Substitutions in an antibody Fv designed against an Arm DNA-binding domain-containing protein

The target was an Arm DNA-binding domain-containing protein from Sphingomonadaceae.

Target sequence: MAMPTTTINQRTVDRCWTNSRELLLWDDILRGFGVRVTGTGTKAYVFQYRLGGRESRTRRYTIGRHGSPWNATKARSEAERLAQMVASKQELEVRVVSF

Starting Fv, numbered sequentially along each chain: VH: DVQLQESGPSLVKPSQTLSLTCSVTGDSLTFKRWSWIRKFPGNRLEYMGFVRGDGSAGYNPSLKSRISITRDTSKNQYYLDLNSVTTEDTATYYCANPLGSYWGQGTLVTVSA VL: DIVLTQSPATLSVTPGNSVSLSCRASQSVDSDLHWYQQKSHESPRLLIKYASKLESGIPSRFSGSGSGTDFTLSINSVETEDFGMYFCQQIDEGYSTFGGGTKLEIK

Computed backbone of the complex, before any changes:
Amino acid sequence: MAMPTTTINQRTVDRCWTNSRELLLWDDILRGFGVRVTGTGTKAYVFQYRLGGRESRTRRYTIGRHGSPWNATKARSEAERLAQMVASKQELEVRVVSF
Amino acid sequence: DVQLQESGPSLVKPSQTLSLTCSVTGDSLTFKRWSWIRKFPGNRLEYMGFVRGDGSAGYNPSLKSRISITRDTSKNQYYLDLNSVTTEDTATYYCANPLGSYWGQGTLVTVSA
Amino acid sequence: DIVLTQSPATLSVTPGNSVSLSCRASQSVDSDLHWYQQKSHESPRLLIKYASKLESGIPSRFSGSGSGTDFTLSINSVETEDFGMYFCQQIDEGYSTFGGGTKLEIK
């Protein structure tokens, strides 16, 4: 199933909306970064990731609600930090195995 | 880790279609946008367009009538087709990932009779 | 259509001195403005993303500032390895654009 994608920035977040209960839009620059929009217009930034292999569960972390202090720029910075943390765990696991 | 490599002809005749392939290793096409960018002899860069993993694309308005960017997720490749080329399309063509963190080496394409 | 205008077109500098390169957008791009260096016979290299965030592995003498329409790339104490072309880029939903570039050359 294709998931809705956009480029998450101030303009796209300001303009996003849904008639449904919820819409989840995914960033086309940073894998796992997204914004959740409710039918009442509430917007929250999320980061979705997996730790480890095929059988690991997909996790979704809520960064914060769009507004103060979170905007698209700050939320992206936090998502990049989270992505680095996830990548570092993968690298550490590979290094241990290959010793 | 992520590598991009352009392939295709280095010489194309005017009025023909320029077709290039970008082969991507170390990352999947599915979750990001993937770009084509060219550098003209005067060192000017032009963003040509992108394709997303779902096949949707965005194009530079100056090229929109003659450009197509597509992908094949099973081969992890994406493609540039530029129709009706002229000598003004002579440039070094690059494939790149989002924000241009990874670039191919570039391939010079010359358009001449 | 967002036009990025870079100035100056060419900037001559003696190594050790500091310089600033300008990029002006025709409409607000918020902080979605990125800077690249391209040396002769090389692919472009990302220096600064989102106006002011230094990319990993890039020397700290590079810095970026600005938001909205006016952006600056600063290089403190230019080194001989820094000469080449510098480009700004904006990224939007529909596509992206580059500025015309600034050539940084040794004086």

All structures and binding effects described here were predicted by computation, not measured.

Mutant 1 carried heavy-chain R52→L + light-chain E93→P. In the starting design, which was the parent, R52 formed a salt bridge with target D28, and E93 hydrogen-bonded to target T6 and the T7 backbone. The pair probably left the Fv binding far less tightly, according to the prediction. No reliable complex emerged, possibly because both chains lost polar contacts.

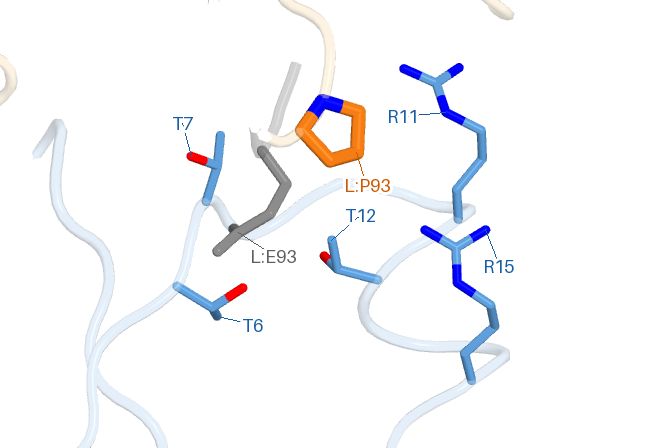
Light-chain E93→P overlaid on the parent's pose, with the old side chain gray, the new one orange and target T6, T7, R11, T12 and R15 blue. Dashes in these pictures mark polar contacts in a single prediction; some don't hold up in repeat predictions, and the text doesn't count them.

Mutant 2 combined heavy-chain R33→N + light-chain K53→N. R33 hydrogen-bonded to target T7 and held target D28 through packing, a salt bridge and a backbone hydrogen bond; K53 grazed target S77. With these substitutions, the parent was predicted to be much the better binder. The mutant's placement was uncertain; asparagine may be too short, and lacks the charge, to replace R33.

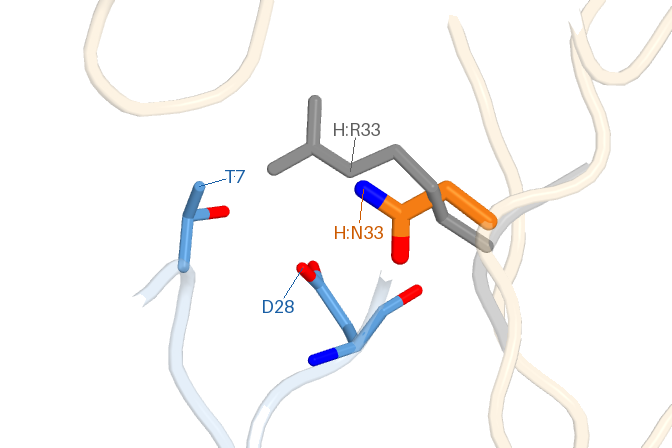
Heavy-chain R33→N on the parent's pose, with target T7 and D28.

Mutant 3 introduced heavy-chain R33→Q + light-chain V29→S, replacing the same arginine and a valine marginally touching target R11. The modelled complex was far less stable and had no dependable geometry. Glutamine's extra length apparently did not compensate for the missing charge.

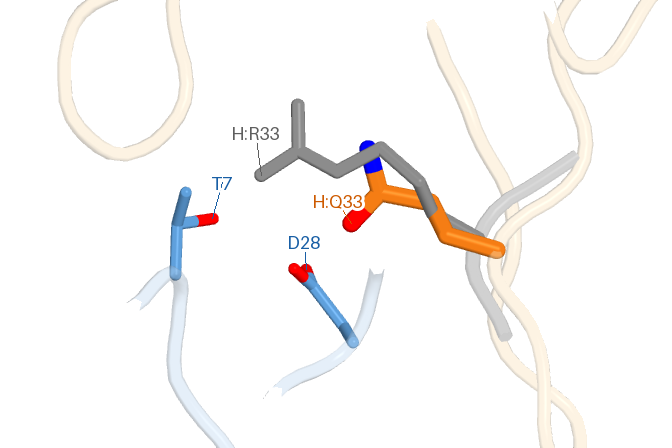
Heavy-chain R33→Q on the parent's pose, with target T7 and D28.

Mutant 4 carried heavy-chain K32→D + R52→T. K32 brushed target D28 and I29, while R52 paired with D28. Predicted binding strength shrank sharply. No clear pose resulted, but removing two positive charges and adding a negative one near target D28 was plausibly unfavorable.

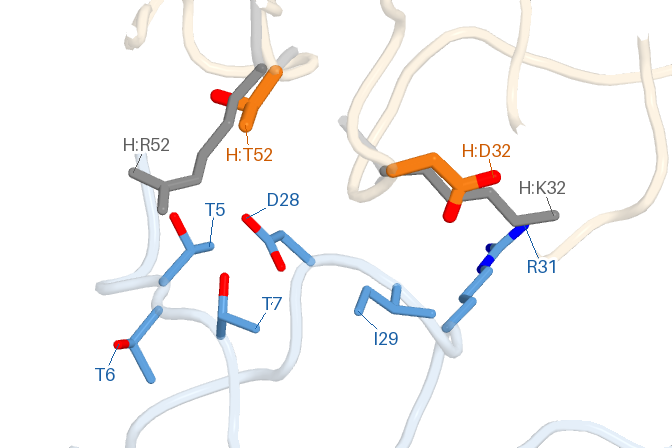
Heavy-chain K32→D + R52→T on the parent's pose, with target T5–T7, D28, I29 and R31.

Mutant 5 combined light-chain S28→Q + D92→Y. S28 lay at the edge of target R11, with which D92 formed a salt bridge. The computed effect on binding was a large reduction. The new contacts were uncertain, although a bulky, neutral tyrosine could not preserve that charge pair.

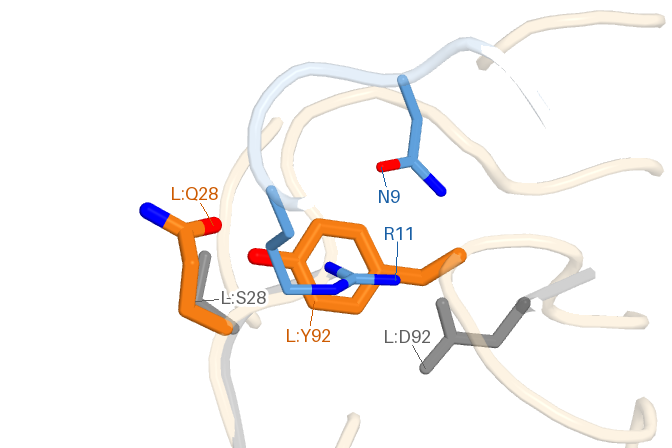
Light-chain S28→Q + D92→Y on the parent's pose, with target N9 and R11.

Mutant 6 introduced heavy-chain R33→K + light-chain S31→T. R33 engaged target T7 and D28, and S31 grazed target T73. The Fv was predicted to bind far less tightly and could not be placed reliably. Since lysine retains the charge, arginine's branched hydrogen-bonding group may also matter.

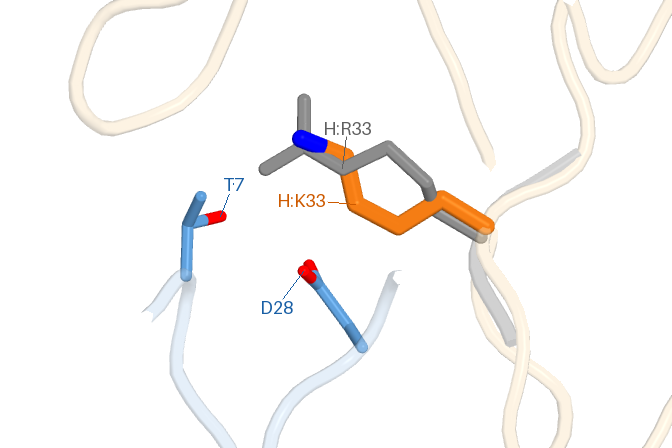
Heavy-chain R33→K on the parent's pose, with target T7 and D28.

Mutant 7 carried heavy-chain D54→E + light-chain D32→N. D54 lightly touched target T5, and D32 skirted target N9 and R11. With these substitutions, the parent was outperformed in predicted binding, and this mutant became the new parent. E54 brushed target A2 and T5, and N32 only N9. Light-chain E93 exchanged its target T6 packing and T7 backbone bond for a salt bridge with R15, while light-chain K49 lost its bridge to target E80. This rearrangement may explain the gain, but neither substitution was tested alone.

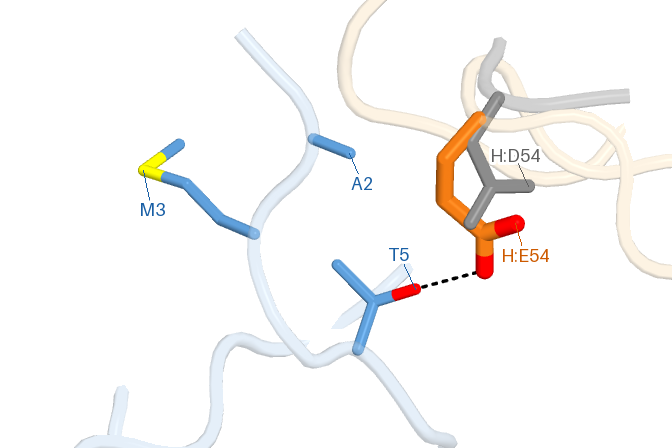
Heavy-chain D54→E with target A2, M3 and T5.

Mutant 8 combined heavy-chain R33→W + light-chain E93→V. R33 still hydrogen-bonded to target T7 and D28; E93 now bridged to target R11 and R15, hydrogen-bonded to N9 and rested against T12. The complex was expected to be far less stable. Its geometry was unresolved, but hydrophobic side chains probably suited these polar sites poorly.

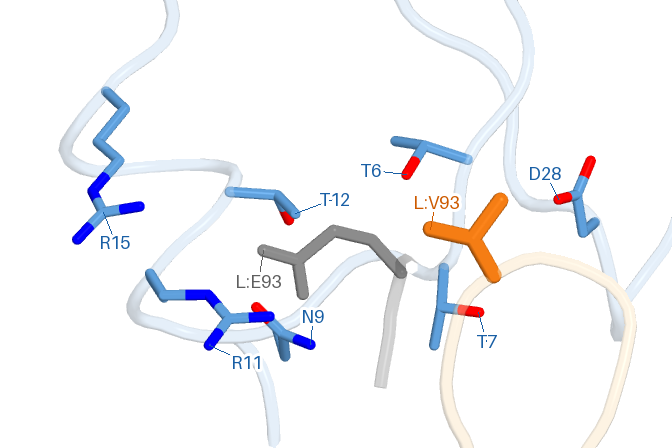
Light-chain E93→V with target residues including N9, R11, T12 and R15.

Mutant 9 introduced light-chain D30→I + K49→Q, at residues that scarcely reached target Q10 and E80, respectively. Computed binding strength fell steeply, and no trustworthy pose emerged. Such slight parental contacts did not explain the loss.

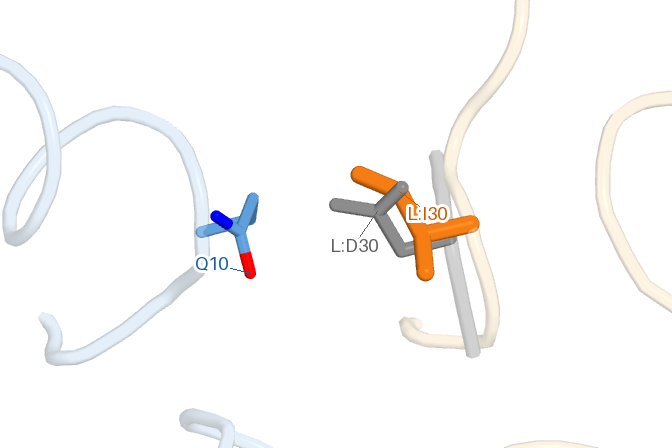
Light-chain D30→I on the parent's pose, with target Q10.

Mutant 10 carried heavy-chain L99→W + light-chain E93→L. L99 grazed target I29, and E93 engaged target N9, R11, T12 and R15. The predicted effect was a large reduction in binding, without a well-defined complex. Leucine could not keep the glutamate's salt bridges, and tryptophan may have added crowding.

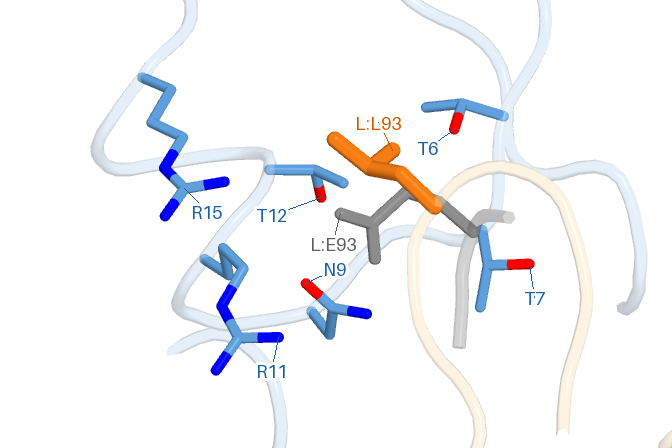
Light-chain E93→L with target T6, T7, N9, R11, T12 and R15.

Mutant 11 combined heavy-chain K32→L + P98→G. K32 lightly touched target D28, I29 and R31, and P98 lay against I29. The pair left the Fv binding more tightly in the prediction, and both substitutions entered the parent. L32 packed against target D28 and R31, whereas G98 only brushed I29. Heavy-chain S28 and T30 gained hydrogen bonds to target R31, and light-chain E93 lost its bridge to target R15. A closer fit of CDR-H1 around target R31 probably outweighed the losses, although either substitution could have enabled it.

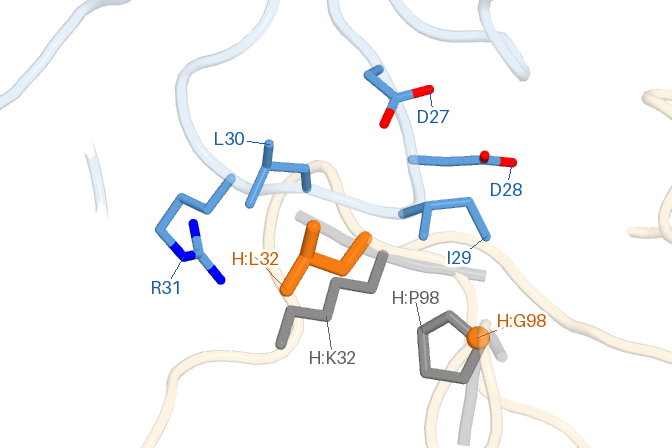
Heavy-chain K32→L + P98→G with target D27–R31.

Mutant 12 introduced heavy-chain R52→H + light-chain D92→E. R52 lay against target T6 and bridged to D28, while D92 bridged to target R11. The parent was computed to remain by far the better binder. H52 hydrogen-bonded to target T5 and D28, and E92 merely grazed target T7 and R11. The loss of both salt bridges, along with one between light-chain K53 and target E80, apparently outweighed a restored bridge between light-chain E93 and target R15.

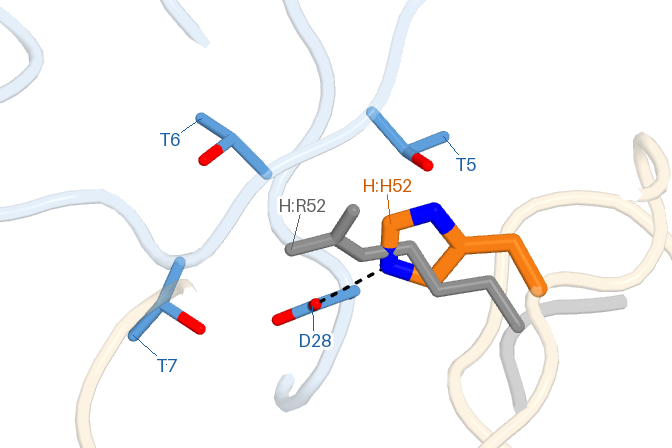
Heavy-chain R52→H with target T5–T7 and D28.

Mutant 13 carried heavy-chain E54→D + light-chain E93→V. E54 brushed target A2 and T5, and E93 engaged target N9, R11 and T12. The modelled complex was far less stable. D54 grazed only target A2, V93 kept only the packing against target T12, and heavy-chain T30 lost its hydrogen bonds to target R31. The missing polar contacts were a likely cause.

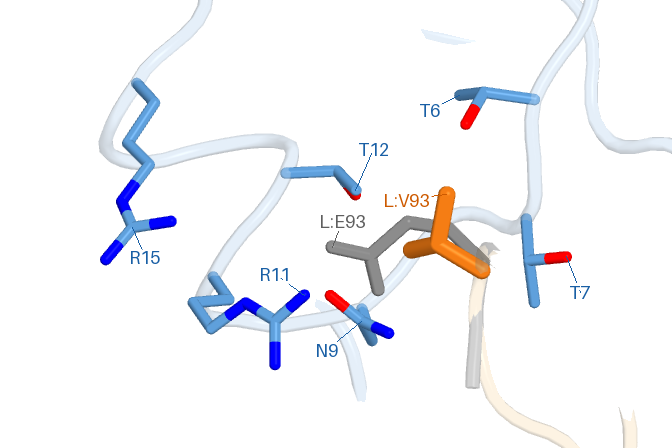
Light-chain E93→V with target T6, T7, N9, R11, T12 and R15.

Mutant 14 combined heavy-chain R33→W + light-chain K49→L, at residues that formed salt bridges in this parent with target D28 and E80, respectively. Expected binding strength shrank greatly. No convincing pose was found, perhaps because neither replacement could complement an acidic partner.

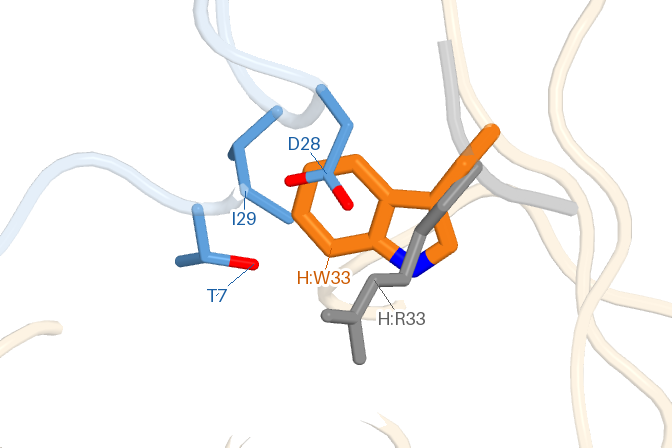
Heavy-chain R33→W on the parent's pose, with target T7, D28 and I29.

Mutant 15 introduced heavy-chain S28→A + light-chain D92→N. The S28 backbone hydrogen-bonded to target R31, and D92 paired with target R11. The effect on predicted binding was a large reduction. A28 scarcely reached target R31, which also lost its bond to the heavy-chain T30 backbone, and N92 only brushed target T7 and N9. Asparagine resembles aspartate in shape, suggesting that charge mattered, although a loosened CDR-H1 may have contributed.

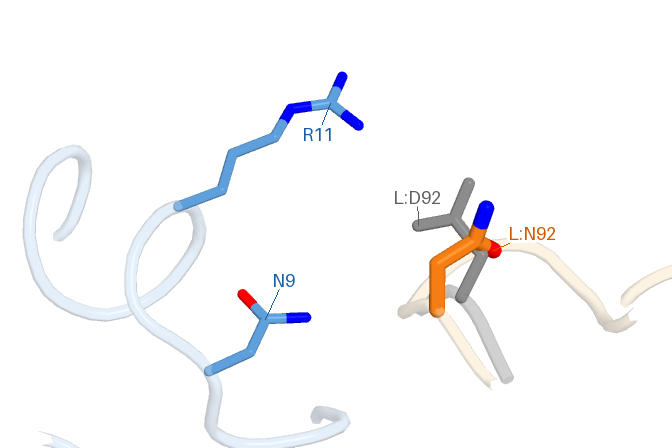
Light-chain D92→N with target N9 and R11.

Mutant 16 carried heavy-chain T30→S + light-chain E93→P. T30 hydrogen-bonded to target R31 through backbone and side chain, and E93 engaged target N9, R11 and T12. The pair was predicted to leave the Fv binding less tightly. S30 only grazed target R31, and P93 settled against target T7, which may have partly offset the lost polar contacts.

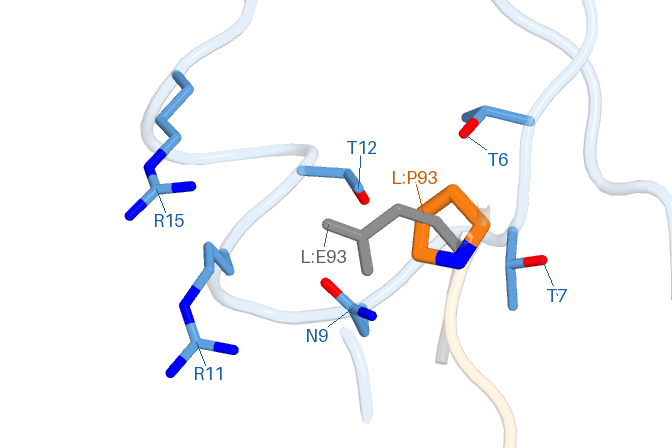
Light-chain E93→P with target T6, T7, N9, R11, T12 and R15.

Mutant 17 combined heavy-chain L32→E + R52→L. L32 lay against target D28 and R31, while R52 touched target T6 and bridged to D28. The parent was predicted to be much the better binder. The mutant's contacts were unresolved, but adding an acid near target D28 while removing an arginine partner was probably unfavorable.

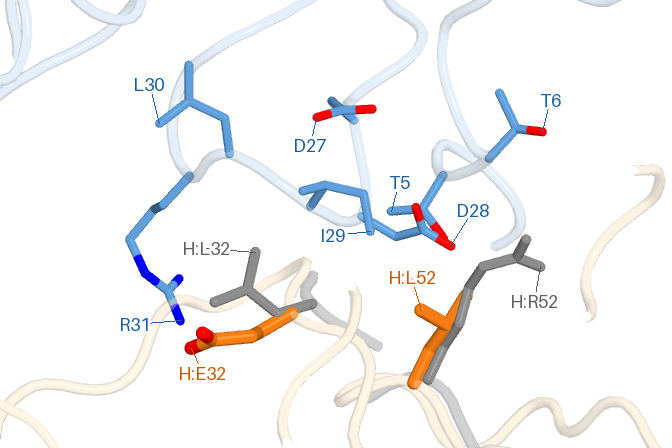
Heavy-chain L32→E + R52→L on the parent's pose, with target T5, T6 and D27–R31.

The best design overall was mutant 11, which carried heavy-chain K32→L + D54→E + P98→G and light-chain D32→N. It was predicted to bind far better than the starting Fv, through a confidently modelled interface.

Final Fv: VH: DVQLQESGPSLVKPSQTLSLTCSVTGDSLTFLRWSWIRKFPGNRLEYMGFVRGEGSAGYNPSLKSRISITRDTSKNQYYLDLNSVTTEDTATYYCANGLGSYWGQGTLVTVSA VL: DIVLTQSPATLSVTPGNSVSLSCRASQSVDSNLHWYQQKSHESPRLLIKYASKLESGIPSRFSGSGSGTDFTLSINSVETEDFGMYFCQQIDEGYSTFGGGTKLEIK

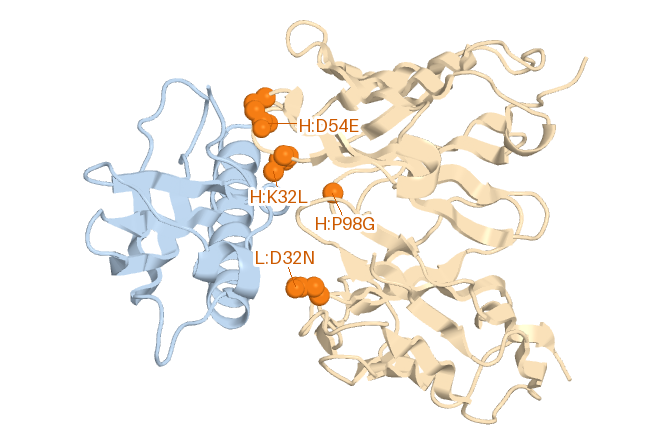
The final complex, with the target pale blue, the Fv pale orange and side chains that differ from the start as orange spheres.

The predictions favored charge complementarity at two main sites. Arginines at heavy-chain 33 and 52 held target D28, while aspartate at light-chain 92 and glutamate at light-chain 93 held target R11. Around target R31, the favored arrangement combined leucine at heavy-chain 32, introduced together with glycine at 98, with hydrogen bonds from heavy-chain S28 and T30 and a salt bridge from heavy-chain D27. Light-chain K49 and K53 paired with target E80, and light-chain Y50 engaged target R76. Heavy-chain F31 and L99 supplied nonpolar packing against target T5 and I29, respectively.

The predictions disfavored neutral or hydrophobic replacements at the four main charged positions, acids at heavy-chain 32, and even the conservative heavy-chain R33→K and light-chain D92→E. Because every mutant carried two substitutions, these preferences for individual positions remain inferences.